Shaping a nanobody against a bacterial KTSC domain protein

A tyrosine on a helix of the target, a bacterial KTSC domain-containing protein, lies where two loops of the starting nanobody meet. Around it are hydrophobic side chains and strands bearing lysine and arginine. Every structure and effect on binding described here is a prediction model's presumably reasonable guess, and none is measured.

The target sequence is: MKMLIAFGLLFSTPLYADEVDSSIYNCTHKDTSLVRQVMITHQYPGCHVTYIKADETGNKTSKVLWRAQKSTNYCDNKGFDFVEETLQKKYGWVCVDDKNK

The starting nanobody is: QVQLVESGGGLVQPGGRLRLSCAASGFKFKPLGMQWYRQSPGTERELVAAINFLGGDTDYGDSVKGRFTISRDNAKTTVYLEMNSLKPEDTATYYCSAFDPMGDYWGRGTQVTVSS

This is the structural model for those sequences.
């Protein structure tokens, strides 16, 4: 039928490689069953920090809060400060770094 | 206790202009951003415009780019939607929404009708 299976890998992964180096915080809160995530994505030489909200029906919305074109440390600092100072200290979320998958 | 109140909707002729306002109150801390959505009967709610309070970035739906502008009052949790070159397809209920760590907050909506 279709003999394109063997070579699809050559054309199907341009954006995937750029998004591989991401750190994810998973955040929960005692006063709600809702979940939040903060994703810090390095796309050399730049980066972005994405805030992800899941509602009760499982629908996710996301927003890029910060980005930089020529620094990855910018997003590391902004993302960590947002998790620690805003989500945890101000709003009482408990966030865990999901490095180990 | 959180309230989002939209105003400024109405009936306008094609090619006309309107300015919507959304005043937010009751937040313990300023939200992370605010957005405008719209919905016509029988359709899903769609994003019209968004403004991020942290970096100041704005975003627009493809059908309104170049015609609509979102802005904020620096001193208040208030956003505006300036709508120019209005078309009949812009007829909808326009909803204000606030992006906040603790919840999803929506206004009741304001009707915009573009008709001859």
């Amino acid at each position: 039928m279709k003999m394109l299976i063997a070579f699809g890998l050559l054309f199907s992964t341009p954006l995937y490689a750029d998004e591989v180096d991401s750190s994810i915080y998973n955040c929960t809160h005692k006063d709600t069953s809702l979940v939040r995530q903060v994703m810090i994505t390095h796309q050399y030489p730049g980066c972005h920090v994405t805030y992800i909200k899941a509602d009760e029906t499982g629908n996710k919305t996301s927003k890029v809060l910060w980005r930089a074109q020529k620094s990855t440390n910018y997003c590391d600092n902004k993302g960590f400060d947002f998790v620690e100072e805003t989500l945890q200290k101000k709003y009482g979320w408990v966030c865990v770094d999901d490095k180990n998958k | 206790q959180v309230q989002l109140v939209e105003s400024g909707g109405g009936l306008v002729q094609p090619g006309g202009r309107l300015r919507l306002s959304c005043a937010a109150s009751g937040f313990k801390f300023k939200p992370l951003g605010m957005q405008w959505y719209r919905q016509s009967p029988g359709t899903e709610r769609e994003l019209v415009a968004a403004i991020n309070f942290l970096g100041g970035d704005t975003d627009y739906g493809d059908s309104v780019k170049g015609r609509f502008t979102i802005s904020r009052d620096n001193a208040k949790t208030t956003v505006y939607l300036e709508m120019n070159s209005l078309k009949p397809e812009d007829t909808a209920t326009y909803y204000c929404s606030a992006f906040d760590p603790m919840g999803d907050y929506w206004g009741r909506g304001t009707q915009v009708t573009v008709s001859s």

Numbering runs sequentially along each chain and follows no antibody scheme. The nanobody's first binding loop, CDR1, and its third, CDR3, both touch that tyrosine, target Tyr91, while CDR2 lies along the strand carrying target Leu65. Every mutation is made in the binder, on the best design so far.

What happens with F99L in CDR3, where Phe99 rests against target Tyr51, Lys53 and Lys63? The design scores far below the start, and no reliable pose emerges. Leucine is still hydrophobic, so the likely loss is the broad, flat ring, which suits a neighbouring tyrosine and the long carbon stems of lysines.

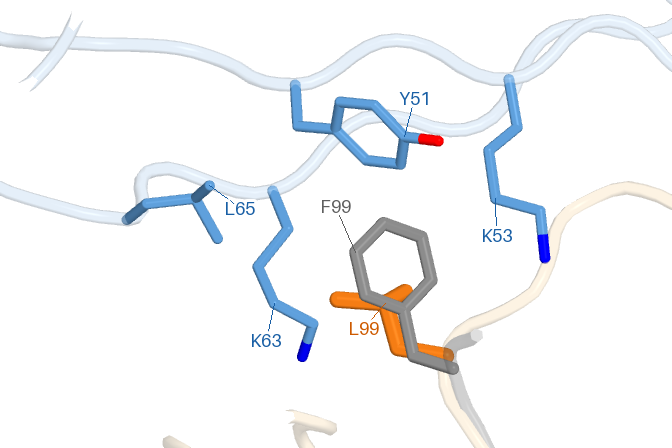
F99L is overlaid on the earlier pose, with the old side chain gray, the new one orange, and target Tyr51, Lys53, Lys63 and Leu65 blue. In every panel, a dashed line is a polar contact in that particular model; the text counts only contacts that most of the models share.

How does F29L+L32Y+L54A fare? In CDR1, Phe29 touches target Lys90 and Tyr91, and Leu32 touches target Tyr51 and Phe82; in CDR2, Leu54 meets target Leu65, Trp66 and Phe82. Predicted binding is far weaker, with an uncertain pose. Tyrosine may crowd the patch around target Phe82 while alanine leaves a gap, but the mutations cannot be judged separately.

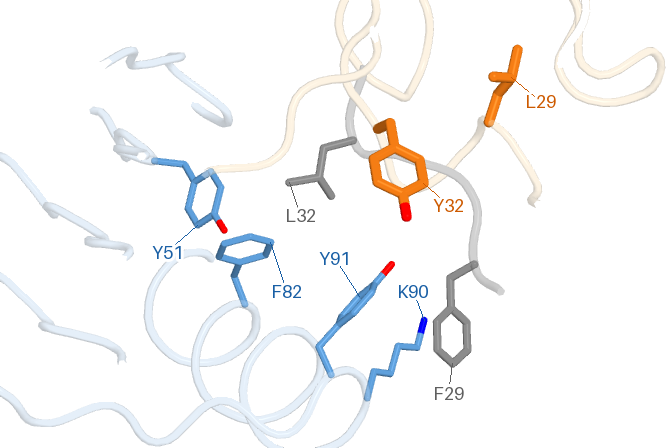
L32Y and F29L are overlaid on the earlier pose beside target Tyr51, Phe82, Lys90 and Tyr91.

Asp104 in CDR3 forms a salt bridge with target Lys53, so what does D104N do? This design is predicted to bind far worse and cannot be placed with confidence. Asparagine has nearly the shape of aspartate without its charge, which suggests that the charge is what counts.

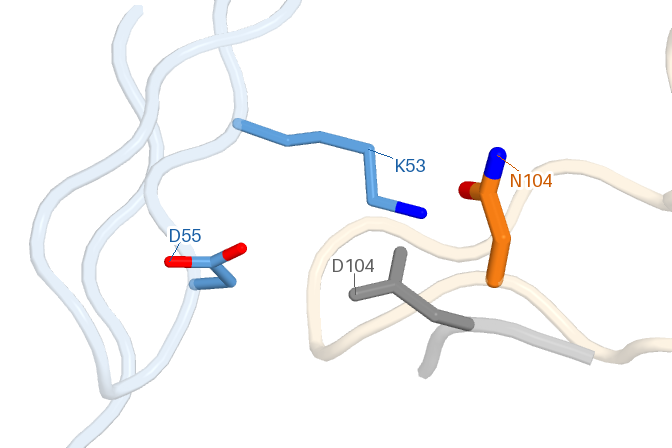
D104N is overlaid on the earlier pose near target Lys53 and Asp55.

What about F29Q+N52L+G103Q? Phe29 lies against target Lys90 and Tyr91, Asn52 hydrogen-bonds to the backbone of target Val64 and Leu65, and the backbone of Gly103 bonds to target Lys53. The combination scores below the start, with no dependable pose. Leucine's side chain cannot make asparagine's hydrogen bonds, though either of the other mutations could also be responsible.

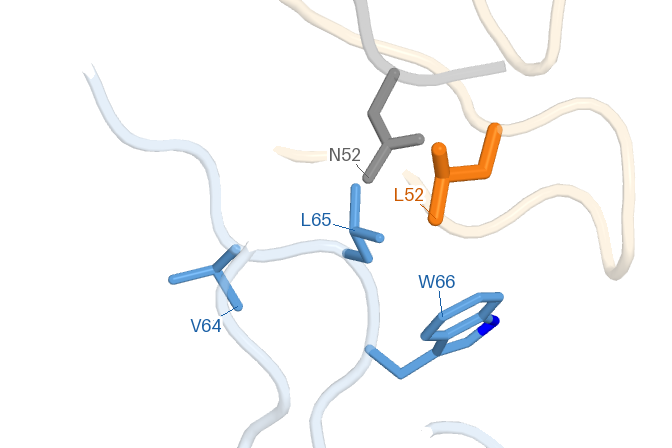
N52L appears with target Val64, Leu65 and Trp66.

In CDR3, Asp100 hydrogen-bonds to target Lys53 through its backbone. What follows when D100G removes the side chain? The design is predicted to bind far more weakly, and its placement is unresolved. Glycine could in principle keep a backbone bond, so aspartate may serve by holding the loop in shape.

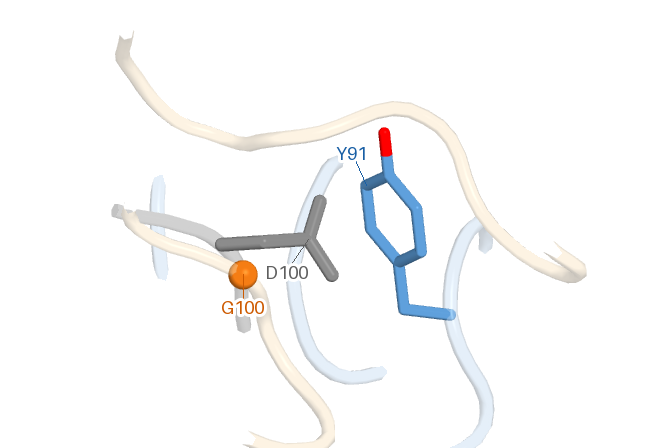
D100G is shown with target Tyr91.

Where does L54Y+G103R+D104G land? Leu54 sits against target Leu65, Trp66 and Phe82, while the Gly103 backbone and the Asp104 side chain both engage target Lys53. It lands far below the starting design, without a trustworthy pose. Removing an acid and adding arginine beside a lysine probably works against binding, and tyrosine may be too bulky, but their shares are unknown.

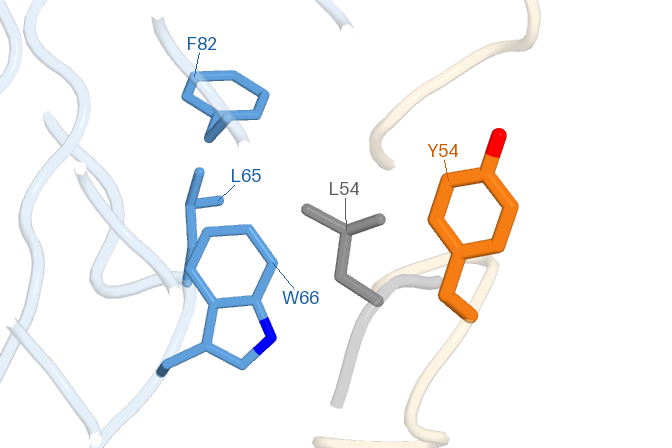
L54Y is overlaid on the earlier pose against target Leu65, Trp66 and Phe82.

What does G103A do alone, adding a methyl group where the binder's backbone bonds to target Lys53? It scores about level with the start and is not kept. Ala103 only grazes target Arg36 and Lys53. Binder Phe99 gains contact with target Leu65, while Leu32 loses target Tyr51 and Asn52 loses its bond to target Val64. A small side chain seems tolerable here, with no net benefit.

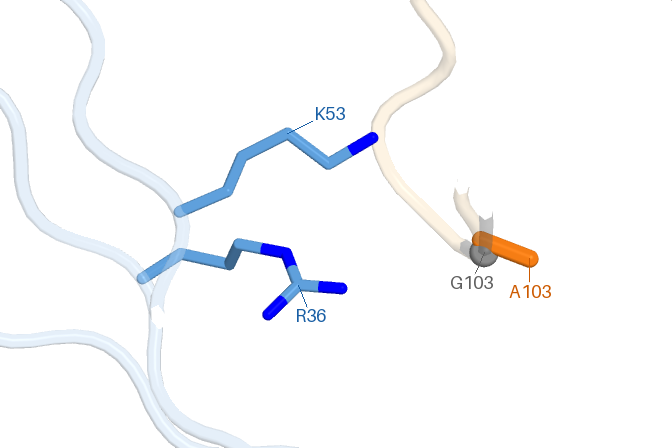
G103A is drawn beside target Arg36 and Lys53.

How does D104Y compare, putting an aromatic ring in place of the acid paired with target Lys53? Binding is predicted to be worse, and the pose is unreliable. A ring can lie against lysine, but here it apparently cannot stand in for the salt bridge.

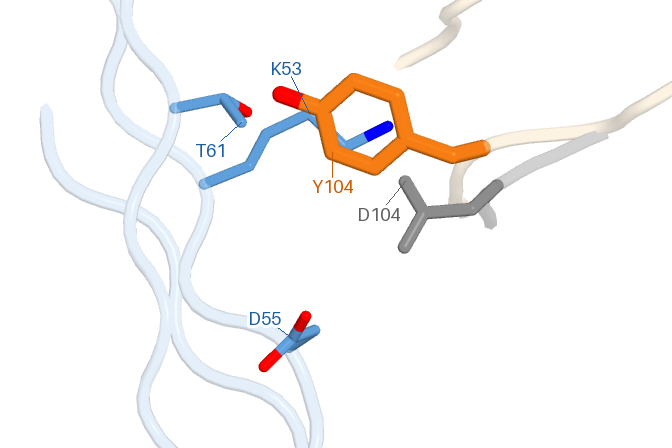
D104Y is overlaid on the earlier pose near target Lys53, Asp55 and Thr61.

Pro101 in CDR3 nestles against target Leu87 and Tyr91, and its backbone bonds to target Arg36. What comes of P101G? The design scores below the start, with no clear bound arrangement. Proline supplies both a hydrophobic ring and a stiff backbone, and losing either could explain the drop.

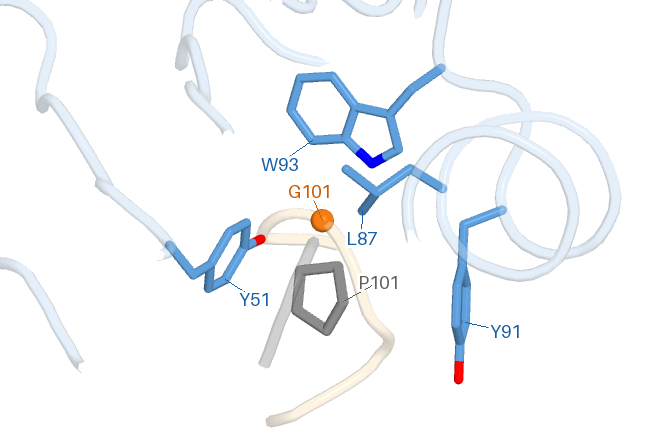
P101G is shown among target Tyr51, Leu87, Tyr91 and Trp93.

Next along the loop, Met102 touches target His29, Tyr91 and Trp93. What is the effect of M102F? It is predicted to bind far more tightly and becomes the best design so far. Phe102 keeps those partners and adds target Thr32, and a rigid ring plausibly fills this aromatic pocket better than flexible methionine. Elsewhere, the backbone of binder Lys30 bonds to target Tyr91 and binder Asp59 pairs with target Arg67, although some contacts lapse, including that of Leu54 with target Leu65.

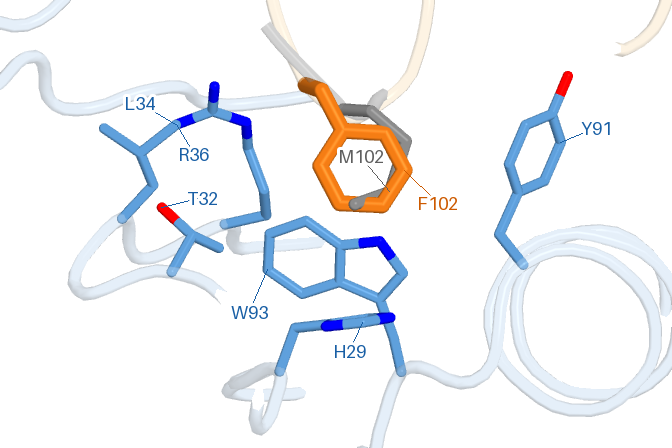
M102F is shown with target His29, Thr32, Leu34, Arg36, Tyr91 and Trp93.

With Phe102 in place, what does D104Q do at the salt bridge to target Lys53? The result scores far below the best design so far. Gln104 merely brushes target Lys53 and Lys63, and the bridge from binder Asp59 to target Arg67 also disappears. As with asparagine and tyrosine, the missing negative charge is the likeliest cause.

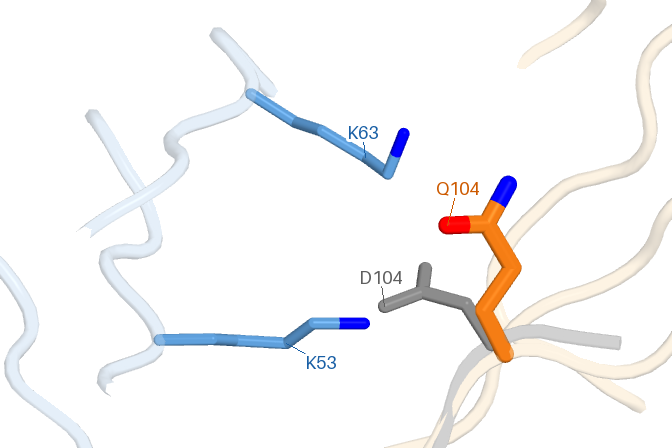
D104Q appears beside target Lys53 and Lys63.

How about F29A+K30E+N52S? Phe29 leans on target Tyr91, the Lys30 backbone bonds to that tyrosine, and Asn52 bonds to the backbone of target Leu65 while touching Trp66. This design is predicted to bind better, and all three mutations carry forward. Ala29 and Glu30 keep the same kinds of contact with target Tyr91, and Ser52 both bonds to and touches target Leu65. Framework residues Gln35 and Tyr37 gain hydrogen bonds to target Lys63, though Phe102 leaves target Thr32. Smaller side chains may let the nanobody settle closer, but no single mutation can claim the gain.

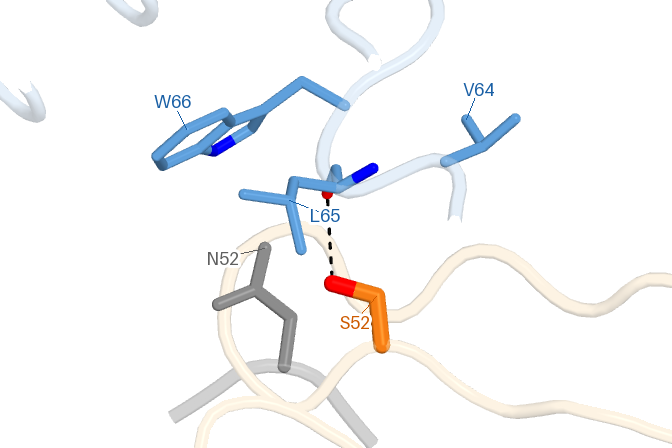
N52S is drawn with target Val64, Leu65 and Trp66.

Binder Asp100 now makes only glancing contact with target Tyr51. What does D100L bring? Predicted binding is far weaker than for the best design so far. The Leu100 backbone bonds to target Lys53, but the pose moves. Despite other new contacts, Leu32 loses target Tyr51 and the framework bonds to target Lys63 break. Together with D100G, this suggests that aspartate helps set the loop's geometry.

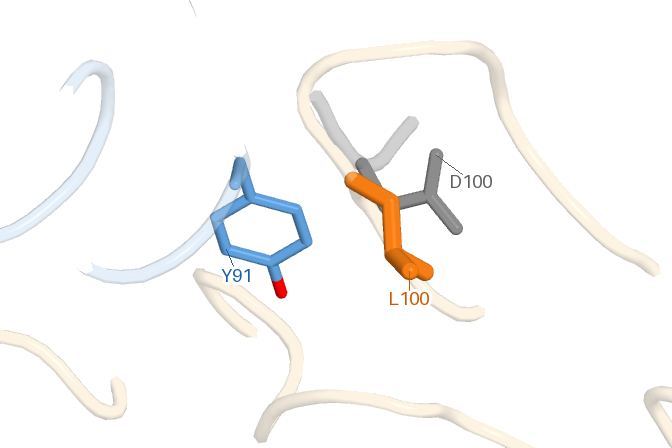
D100L is shown with target Tyr91.

In CDR2, Asp57 lies against target Arg67 and hydrogen-bonds to its backbone. How does D57P turn out? It scores far below the best design so far. Pro57 touches target Val64, Trp66 and Arg67, but the backbone bond between binder Gly55 and target Leu65 is lost. Proline lacks both a charge and a backbone NH, and probably distorts the pairing along this strand.

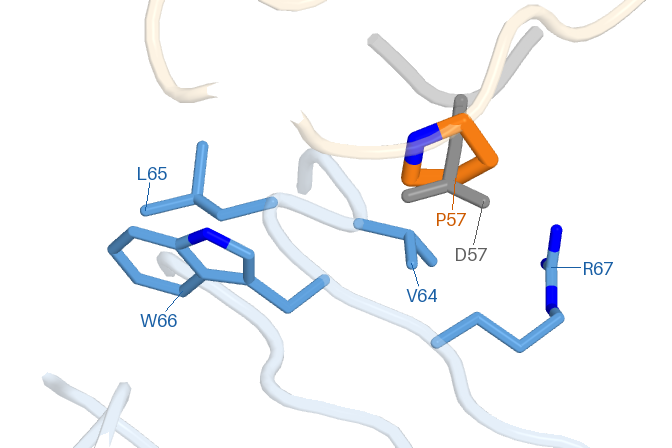
D57P lies beside target Val64, Leu65, Trp66 and Arg67.

The binder's Phe53, also in CDR2, has no lasting contact with the target. What does F53L change? The design is predicted to bind more tightly, and the mutation is kept. Leu53 makes no steady contact either. Binder Glu30 now rests on target Tyr91, and Asp57 touches target Val64 and takes over the salt bridge to target Arg67 from Asp59, giving up its bond to that arginine's backbone. The contacts do not clearly explain the gain, which may come from the loop's shape.

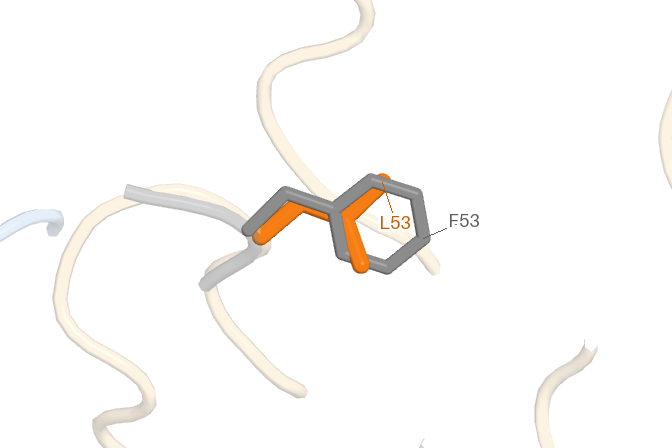
F53L is shown with no target residue near enough to draw.

Phe102 sits among target His29, Tyr91 and Trp93. What happens when F102M restores methionine in this altered setting? The design scores below the best design so far, so phenylalanine stays. Met102 reaches the same partners, but binder Ala29 and Glu30 lose their hold on target Tyr91. The ring may therefore also help seat CDR1 against that tyrosine.

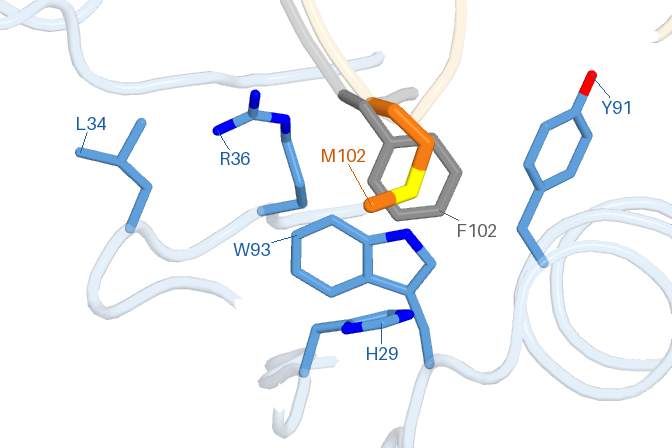
F102M is shown with target His29, Leu34, Arg36, Tyr91 and Trp93.

The best design overall carries F29A+K30E+N52S+F53L+M102F. It is predicted to bind far better than the start, with a confidently modelled interface.

Its sequence is: QVQLVESGGGLVQPGGRLRLSCAASGFKAEPLGMQWYRQSPGTERELVAAISLLGGDTDYGDSVKGRFTISRDNAKTTVYLEMNSLKPEDTATYYCSAFDPFGDYWGRGTQVTVSS

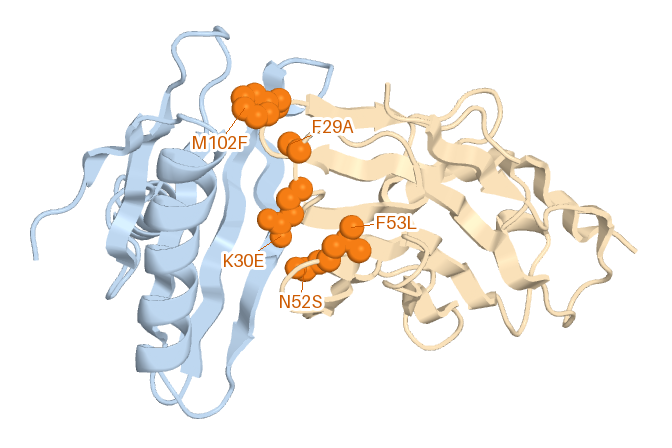
The whole final complex has the target in pale blue, the binder in pale orange, and side chains that differ from the start as orange spheres.

The predictions favor a binder that brings rings to the target's hydrophobic surface through CDR3: Phe102 among target His29, Tyr91 and Trp93, Pro101 against target Leu87 and Tyr91, and Phe99 against target Tyr51, Lys53 and Lys63. They also favor acids facing the basic strands, with Asp104 at target Lys53 and Asp57 at target Arg67. Binder Leu32 and Leu54 cover target Phe82, Ser52 and Gly55 bond to the backbone of target Leu65, and framework Tyr37 reaches target Lys63. Small residues at binder positions 29 and 52 are favored along with Glu30, though only as a set, and leucine is preferred to phenylalanine at binder position 53.

The predictions argue against neutralizing binder Asp104, removing the rings at positions 99, 101 and 102, or putting proline at 57. They also favor keeping Asp100 over glycine or leucine, even though it scarcely meets the target.